The target is a bacterial toxin of the RelE/ParE family, from a type II toxin-antitoxin system. The site is a largely helical surface, with some strand and loop, where hydrophobic side chains lie among charged ones.

Target sequence: MAIYKTRWFNRWAKDQKLNDSSLCNAVAEMAAGLYDADLGGGLFKKRIARSGKGKRAGFRTLVATNKGDSWFFVFGFPKNERSNIDQDEKEALKKLSSELLSLTAEALETAKLKDELIEVICNEEEKVSNS

The binder is a 124-residue nanobody, starting from this sequence: QVQLQESGGGLVQAGGSLKLSCTASGLDFSDYSMGWFRQIARKKREFVASIGALPGVTNYLDSVKGRFIISRDDAKNTLYLQMNSLKPEDTAVYYCAANYYPLPLKREPDYDYWGQGTQVTVSS

The two are predicted to dock like this:
């Protein structure tokens, strides 16, 4: 199972302090059938709660997935700043979902090397040392 | 200061081809979605094509689909429009546009930065 962020999502998530462990939990929930909407074409809406902020609405994310071995976080926004995506955005996200889910293994590796896709590592007890 | 500069316009016979370029400066090009619009005399600007910041996501005006190909080269900060099988009705001023947004959108107000335009004239 591989989980990715697009470059834009990675930058946005960093700015919002939305960490990779929250993304990992969201994927686990979605794999168990817990998502907010199926938009078609492998595109799903998934809410992610804000840590430490009580019962307030958190983030809404758009995730492209085959619900198996591929998971791509492609868009997101805080609920308190925006209520929904518009039809043109939905159309573009569905096209993006189709393109991402059709990537060959070689194209995926190329995208990772170019920092177009950033892998999410989902093992909070397994730490990677950075010196 | 963001600047977009179109080039590659000119006079071409019907059925011919042109390739437009748009060179961008003053922005982190790979973070921008890009678009091409055209303006036929005395009409509103019309959407032609757009491409997202992530390669492979594109939109086309129905009447150019299959004839025009939008592409980008992030290493050169350049957007392209390959225009094939040109028709007299494709005659217009073509504008490059940029938006700091991951998705390739279709409406003129979606784009914050614009070039000065390049004239394409297709003769019969």
């Amino acid at each position: 199972m591989a989980i990715y962020k697009t470059r834009w999502f990675n930058r946005w998530a960093k700015d919002q302090k939305l960490n990779d462990s929250s993304l990992c939990n969201a994927v686990a929930e979605m794999a168990a059938g817990l998502y907010d909407a199926d938009l078609g074409g492998g595109l799903f809406k998934k809410r992610i709660a804000r840590s430490g902020k009580g019962k307030r609405a958190g983030f809404r994310t758009l995730v492209a997935t085959n619900k198996g071995d591929s998971w791509f976080f492609v868009f997101g926004f805080p609920k308190n700043e925006r209520s929904n995506i518009d039809q043109d955005e939905k159309e573009a996200l569905k096209k993006l979902s189709s393109e991402l889910l059709s990537l060959t293994a070689e194209a995926l590796e190329t995208a990772k090397l170019k920092d177009e896709l950033i892998e999410v590592i989902c093992n909070e007890e397994e730490k990677v040392s950075n010196s | 200061q963001v600047q977009l500069q179109e080039s590659g316009g000119g006079l071409v016979q019907a059925g011919g081809s042109l390739k437009l370029s748009c060179t961008a400066s003053g922005l982190d090009f790979s973070d921008y979605s890009m678009g091409w619009f055209r303006q036929i005399a005395r009409k509103k600007r019309e959407f032609v094509a757009s491409i997202g910041a992530l390669p492979g996501v594109t939109n086309y005006l129905d009447s150019v689909k299959g004839r025009f190909i939008i592409s980008r080269d992030d290493a050169k900060n350049t957007l392209y429009l390959q225009m094939n099988s040109l028709k007299p009705e494709d005659t217009a001023v073509y504008y490059c546009a940029a938006n700091y947004y991951p998705l390739p959108l279709k409406r003129e107000p979606d784009y914050d930065y614009w070039g000065q335009g390049t004239q394409v004239t297709v003769s019969s």

Nothing here is measured: all structures and outcomes are computed predictions. Numbering is sequential along each chain, not by an antibody scheme. Substituted residues always belong to the binder, and the partners they touch belong to the target. The baseline is the best design so far, initially the starting sequence.

## Design 1: positions 57, 101 and 102

Leucine goes in place of Val57, glutamate in place of Tyr101 and lysine in place of Pro102. Val57, in CDR2, lies against Lys95 and Leu96. In CDR3, Tyr101 touches Phe75 and hydrogen-bonds to Arg82 and Glu89, while Pro102 rests on Trp8 and Phe75.

Predicted affinity declines from the baseline, and no reliable pose emerges. Glutamate near Glu89 and lysine among aromatic rings are both plausible liabilities.

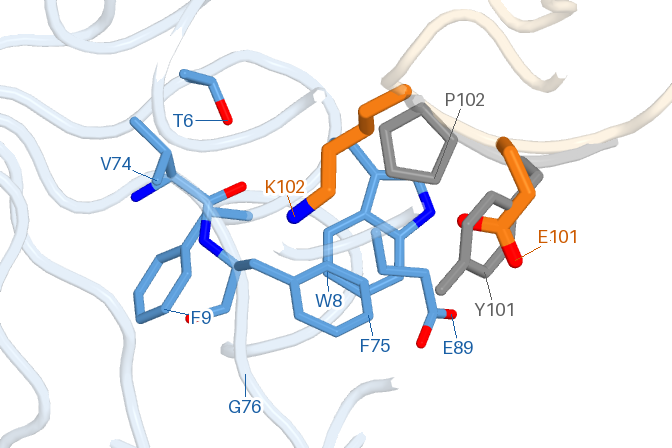
Glu101 and Lys102, overlaid on the earlier pose near target Trp8, Phe75 and Glu89, with old side chains gray, new ones orange and target residues blue. Each close-up shows one of several predicted models, with close polar atoms joined by dashes; the discussion ignores those that don't recur across predictions.

## Design 2: positions 54 and 107

This design has arginine in place of Leu54, which touches Thr6 and Leu96, and serine in place of Arg107, which forms a salt bridge with Asp88.

With both present, the modelled grip stays about the same, so the baseline stands. Arg54 pairs with Glu116 while Ser107 loses contact, so one salt bridge may offset the other.

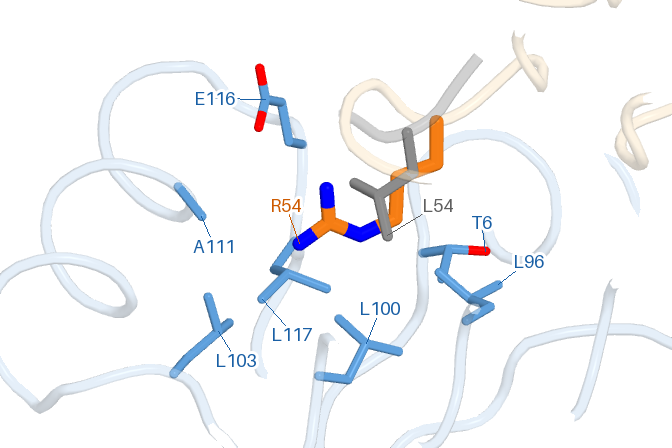
Arginine in place of Leu54, with target Thr6, Leu96 and Glu116.

## Design 3: positions 30 and 106

Arginine goes in place of Ser30, a CDR1 residue hydrogen-bonded to Arg7, and proline in place of Lys106, which sits near the similarly charged Lys95.

The predicted binding verdict is strongly favorable, and this becomes the baseline. Arg30 lies against Arg7 despite their shared charge, binder Asp28 and Asp31 gain salt bridges to Arg7, and Pro106 rests on Asp88. Better charge pairing and relief of repulsion probably help, though neither substitution is tested alone.

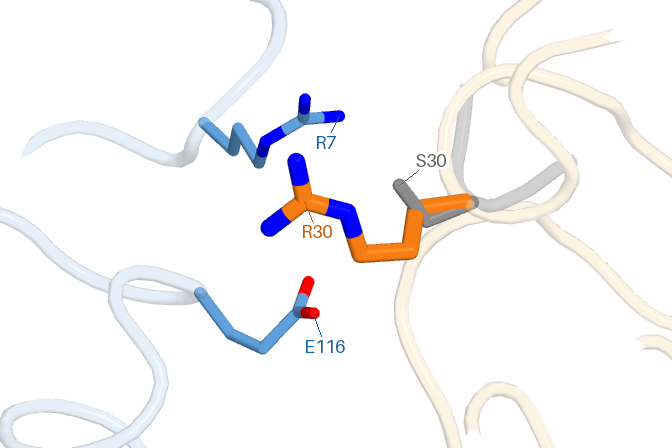
Arginine in place of Ser30, with target Arg7 and Glu116.

## Design 4: positions 56 and 103

Threonine goes in place of Gly56, which grazes Glu99, and phenylalanine in place of Leu103, which sits against Glu89, Ala92 and Leu93.

The pair is expected to weaken binding and is dropped. Thr56 still only grazes Glu99. Phe103 adds Phe75 to its partners, but binder Leu105 and Pro106 leave Asp88, suggesting that the ring displaces the loop.

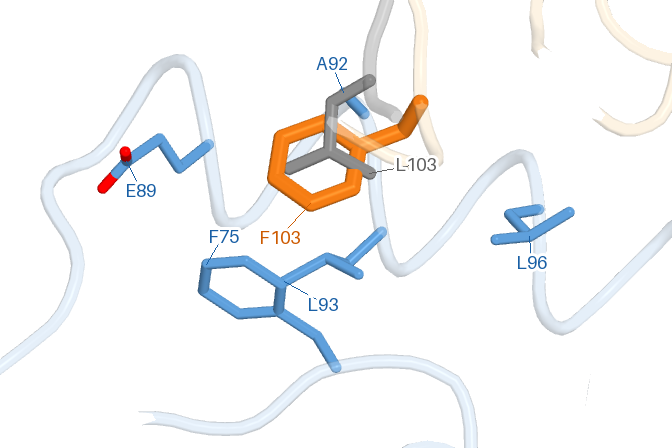
Phenylalanine in place of Leu103, with target Phe75, Ala92 and Leu93.

## Design 5: positions 54, 57 and 106

Here glycine is in place of Leu54, isoleucine in place of Val57 and arginine in place of Pro106. The old residues touch Leu96 and Leu100, Lys95 and Leu96, and Asp88, respectively.

Should these be adopted, the target is predicted to be held about equally tightly, so the baseline stays. Gly54 gives up its packing, Arg106 approaches Lys95, and CDR3 loses contacts with Asp88. Ile57 reaching Glu99 and binder Arg30 pairing with Glu116 may compensate.

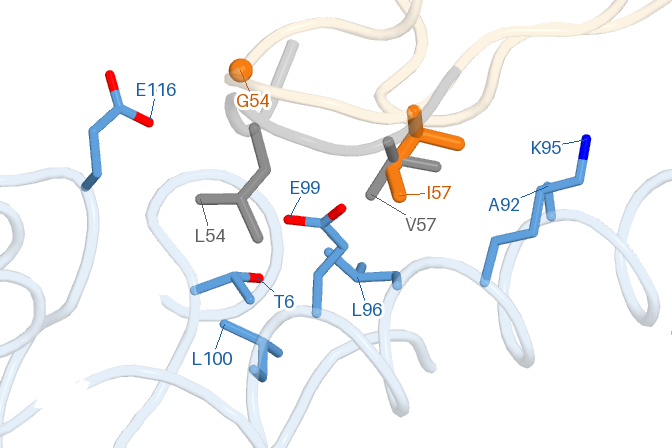
Ile57 and Gly54, with target Lys95, Leu96, Glu99 and Leu100.

## Design 6: positions 54 and 103

Isoleucine goes in place of Leu54, which touches Leu96 and Leu100, and methionine in place of Leu103, which touches Glu89, Ala92 and Leu93.

The predicted outcome is a loss of affinity, and neither is kept. Ile54 trades Leu100 for Thr6, and Met103 adds Phe75. These contacts do not explain the decline.

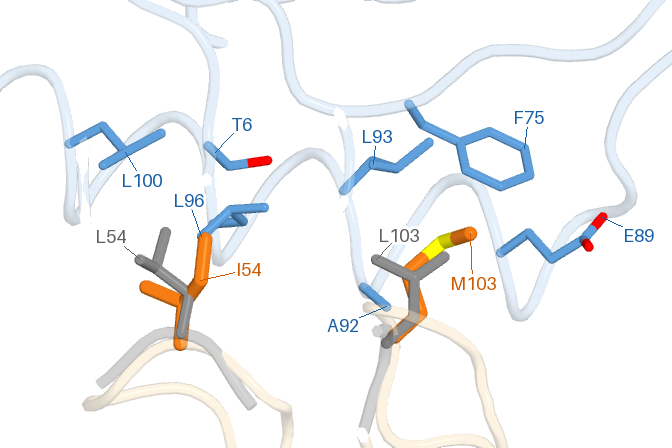
Met103 and Ile54, with target Thr6, Phe75, Leu93 and Leu96.

## Design 7: positions 30, 55, 57 and 105

Serine goes in place of Arg30, asparagine in place of Pro55, isoleucine in place of Val57 and arginine in place of Leu105. Arg30 lies on Arg7, Pro55 skims Glu99 and Glu116, Val57 meets Lys95 and Leu96, and Leu105 covers Asp88 and Glu89.

Computed affinity falls far below the baseline, with no dependable pose. Ile57 is tolerated in design 5, so the other substitutions are likelier causes.

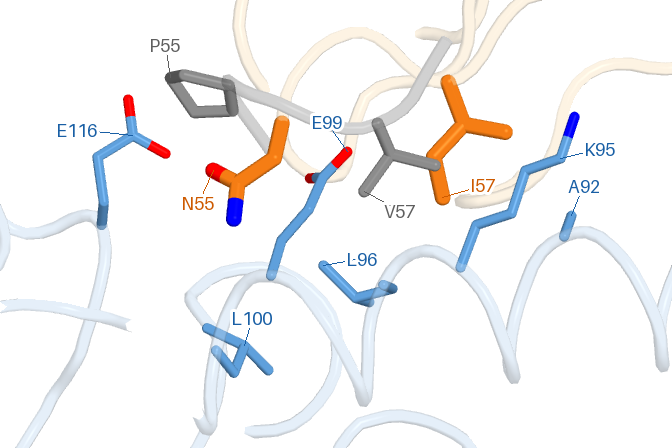
Ile57 and Asn55, with target Leu96, Glu99 and Glu116.

## Design 8: positions 30 and 104

This design has tyrosine in place of Arg30, which lies along Arg7, and arginine in place of Pro104, which brushes Ala92.

With both present, the modelled hold loosens greatly, and they are discarded. The pose is too uncertain to read, but the CDR1 charge network or proline's restraint on CDR3 may be disrupted.

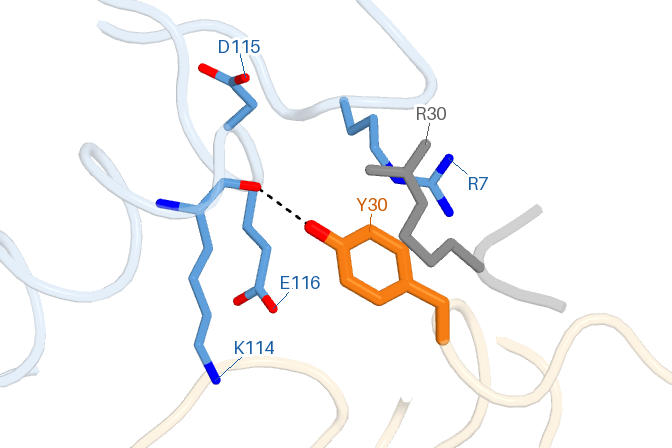
Tyrosine in place of Arg30, with target Arg7 and Glu116.

## Design 9: positions 102 and 107

Tryptophan goes in place of Pro102, which rests on Trp8 and Phe75, and asparagine in place of Arg107, which pairs with Asp86 and Asp88.

The predicted verdict is strongly unfavorable, and the baseline stays. No trustworthy pose results. Since design 2 tolerates losing Arg107, the likelier problem is a bulky indole replacing the compact proline ring.

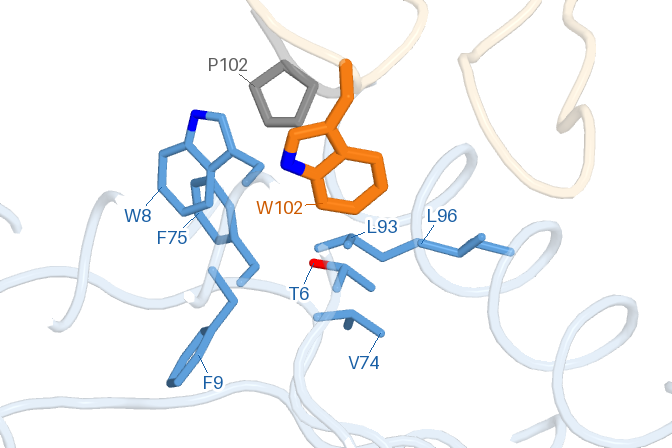
Tryptophan in place of Pro102, with target Trp8, Phe75 and Leu93.

## Design 10: positions 28, 102, 105 and 107

Proline goes in place of Asp28, phenylalanine in place of Pro102, glutamine in place of Leu105 and histidine in place of Arg107. Asp28 pairs with Arg7, Pro102 meets Trp8 and Phe75, Leu105 covers Asp88 and Glu89, and Arg107 pairs with Asp86 and Asp88.

The set is expected to weaken binding and is not kept. Phe102 additionally reaches Leu93, but Pro28 and Gln105 lack stable partners and His107 only grazes Asp88. The lost salt bridges and packing probably outweigh the gain.

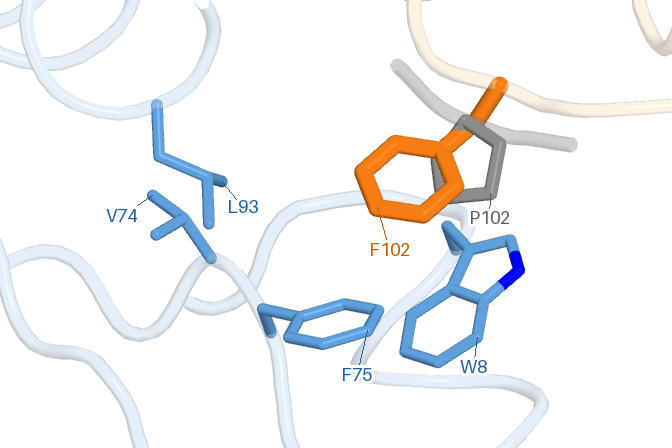
Phenylalanine in place of Pro102, with target Trp8, Phe75 and Leu93.

## Design 11: positions 28, 30, 56 and 101

Glycine goes in place of Asp28 and histidine in place of Arg30, both partners of Arg7. Serine goes in place of Gly56, which skims Glu99, and arginine in place of Tyr101, which touches Phe75 and hydrogen-bonds to Glu89.

The target is predicted to be held much more weakly, so the baseline stands. His30 stays on Arg7 and Ser56 near Glu99, but Gly28 loses the salt bridge and Arg101 merely brushes Trp8 and Glu89. Weakening CDR1 and CDR3 contacts together may explain the drop.

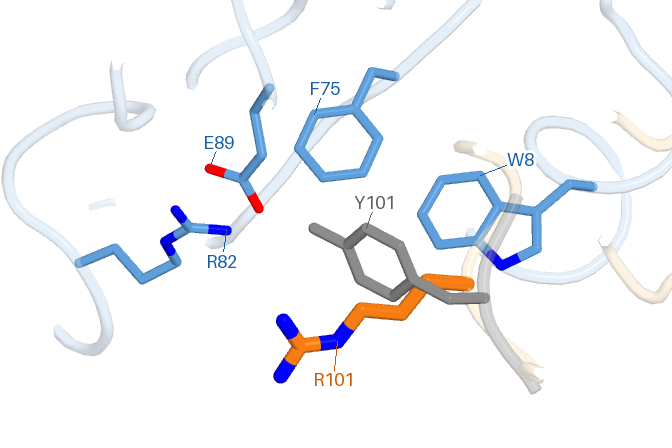
Arginine in place of Tyr101, with target Trp8, Phe75 and Glu89.

## Design 12: positions 53, 54, 99 and 100

Threonine goes in place of Ala53 and glycine in place of Asn99, neither of which has a stable partner. Phenylalanine goes in place of Leu54, which touches Leu96 and Leu100, and arginine in place of Tyr100, which grazes Arg11.

The predicted outcome is a large gain of affinity, giving a new baseline. Phe54 reaches target Leu103, Ala111, Glu116 and Leu117, and binder Pro55 settles on Leu96 and Glu99. Thr53 and Gly99 make no lasting contact, and Arg100 sits near the positive Arg11. The ring filling a mostly hydrophobic patch is the likeliest explanation, although it is not tested alone.

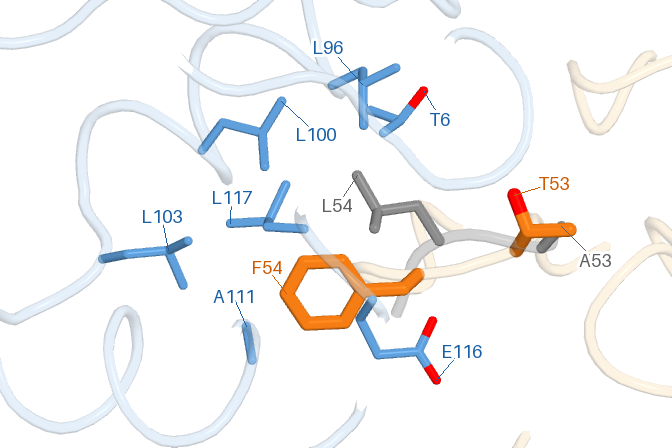
Phe54 and Thr53, with target Leu103, Ala111, Glu116 and Leu117.

## Design 13: positions 102 and 105

Glycine goes in place of Pro102, which rests on Trp8 and Phe75, and phenylalanine in place of Leu105, which covers Asp88 and Glu89.

Computed affinity declines from the baseline, and both are dropped. Gly102 only skims Trp8, while Phe105 shifts to Glu89 and Ala92. Losing proline's packing and rigidity plausibly contributes.

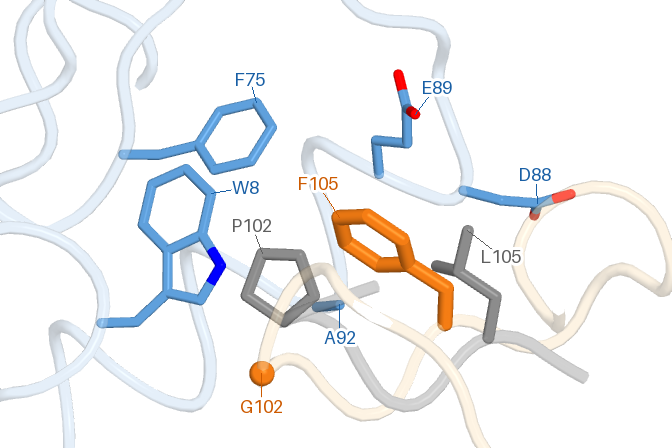
Phe105 and Gly102, with target Trp8, Phe75, Glu89 and Ala92.

## Design 14: positions 31, 54, 100 and 103

Glutamate goes in place of Asp31, leucine in place of Phe54, glutamine in place of Arg100 and valine in place of Leu103. Asp31 pairs with Arg7 and Arg11, Phe54 occupies the Leu117 patch, Arg100 neighbors Arg11, and binder Leu103 touches Glu89, Ala92 and Leu93.

With these present, the modelled hold loosens sharply, and the baseline stays. Glu31 and binder Asp28 lose their salt bridges to Arg7, Leu54 retreats to Leu100 and Glu116, and Val103 trades Glu89 for Leu96. These changes apparently outweigh a backbone hydrogen bond between Gln100 and Trp8.

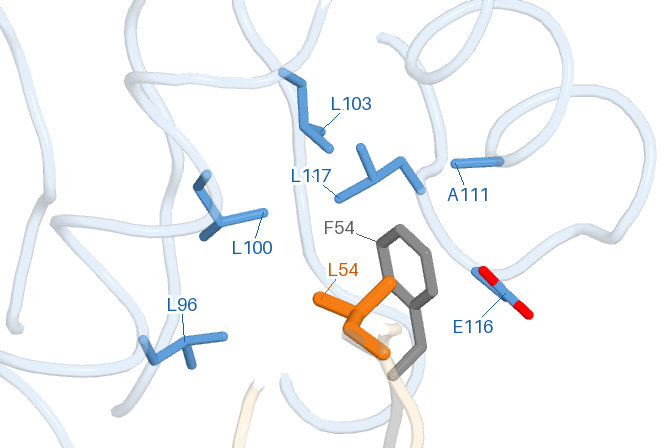
Leucine in place of Phe54, with target Leu100, Glu116 and Leu117.

## Design 15: positions 57, 101 and 107

Isoleucine goes in place of Val57, serine in place of Tyr101 and lysine in place of Arg107. Val57 meets Lys95 and Leu96, Tyr101 touches Phe75 and hydrogen-bonds to Arg82 and Glu89, and Arg107 pairs with Asp86 and Asp88.

The predicted verdict is favorable, and this becomes the baseline. Ile57 lies on Leu96 and Glu99, Lys107 keeps Asp88, and Ser101 has no stable partner. Binder Arg30 pairs with Glu116 and Phe54 gains Leu96, so a slight reseating may compensate for the missing tyrosine.

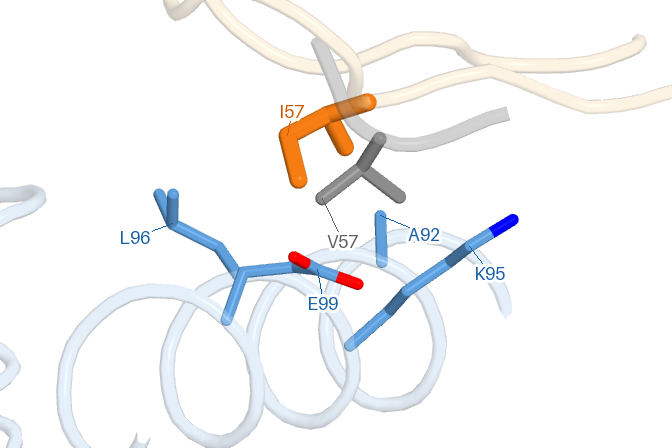
Isoleucine in place of Val57, with target Leu96 and Glu99.

## Design 16: positions 30, 58, 102 and 105

Serine goes in place of Arg30, valine in place of Thr58, valine in place of Pro102 and asparagine in place of Leu105. Arg30 engages Arg7, Glu116 and the Lys114 backbone, and Thr58 makes a backbone hydrogen bond with Lys95. Pro102 meets Trp8 and Phe75, and Leu105 covers Asp88 and Glu89.

The set is expected to weaken binding greatly and is discarded. No credible pose remains, perhaps because all three CDRs are disturbed at once.

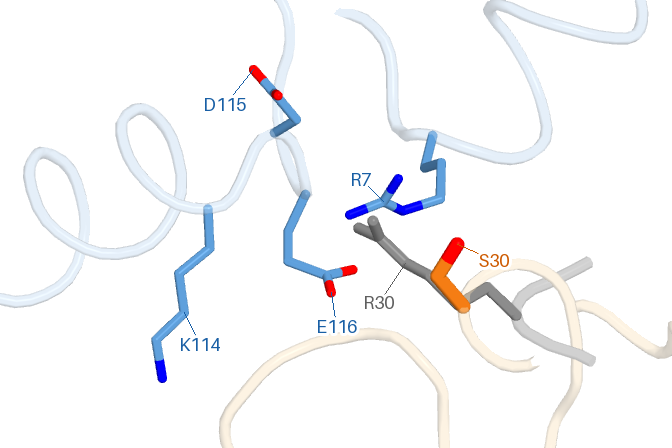
Serine in place of Arg30, with target Arg7, Lys114 and Glu116.

## What the target wants

Design 15 is the overall best, with a confidently modelled interface and predicted binding far stronger than at the start. It combines the substitutions of designs 3, 12 and 15.

Final sequence: QVQLQESGGGLVQAGGSLKLSCTASGLDFRDYSMGWFRQIARKKREFVASIGTFPGITNYLDSVKGRFIISRDDAKNTLYLQMNSLKPEDTAVYYCAAGRSPLPLPKEPDYDYWGQGTQVTVSS

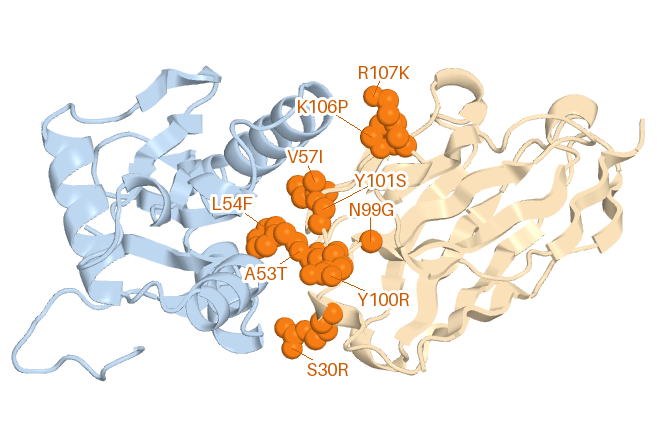
The final complex, with the target pale blue, the binder pale orange and side chains that differ from the start as orange spheres.

In CDR1, the predictions favor aspartates at 28 and 31 facing target Arg7 and Arg11, with arginine at 30 reaching Glu116. In CDR2, they favor phenylalanine at 54 against target Leu96, Leu100 and Leu117, and accept isoleucine or valine at 57.

In CDR3, they favor proline at 102 against target Trp8 and Phe75, leucine at 103 against Ala92 and Leu93, and leucine at 105 over Asp88 and Glu89. Proline at 106 and a basic residue at 107 suit target Asp88, though both appear more negotiable. Position 101 accepts a small neutral serine, whereas both designs with a charge there fare worse.

Avoid replacing binder Arg30, Pro102, Leu103 or Leu105: every design that does so is predicted to bind more weakly, even when the new side chain touches more of the target. Because substitutions always come in groups, these single-position preferences remain inferences.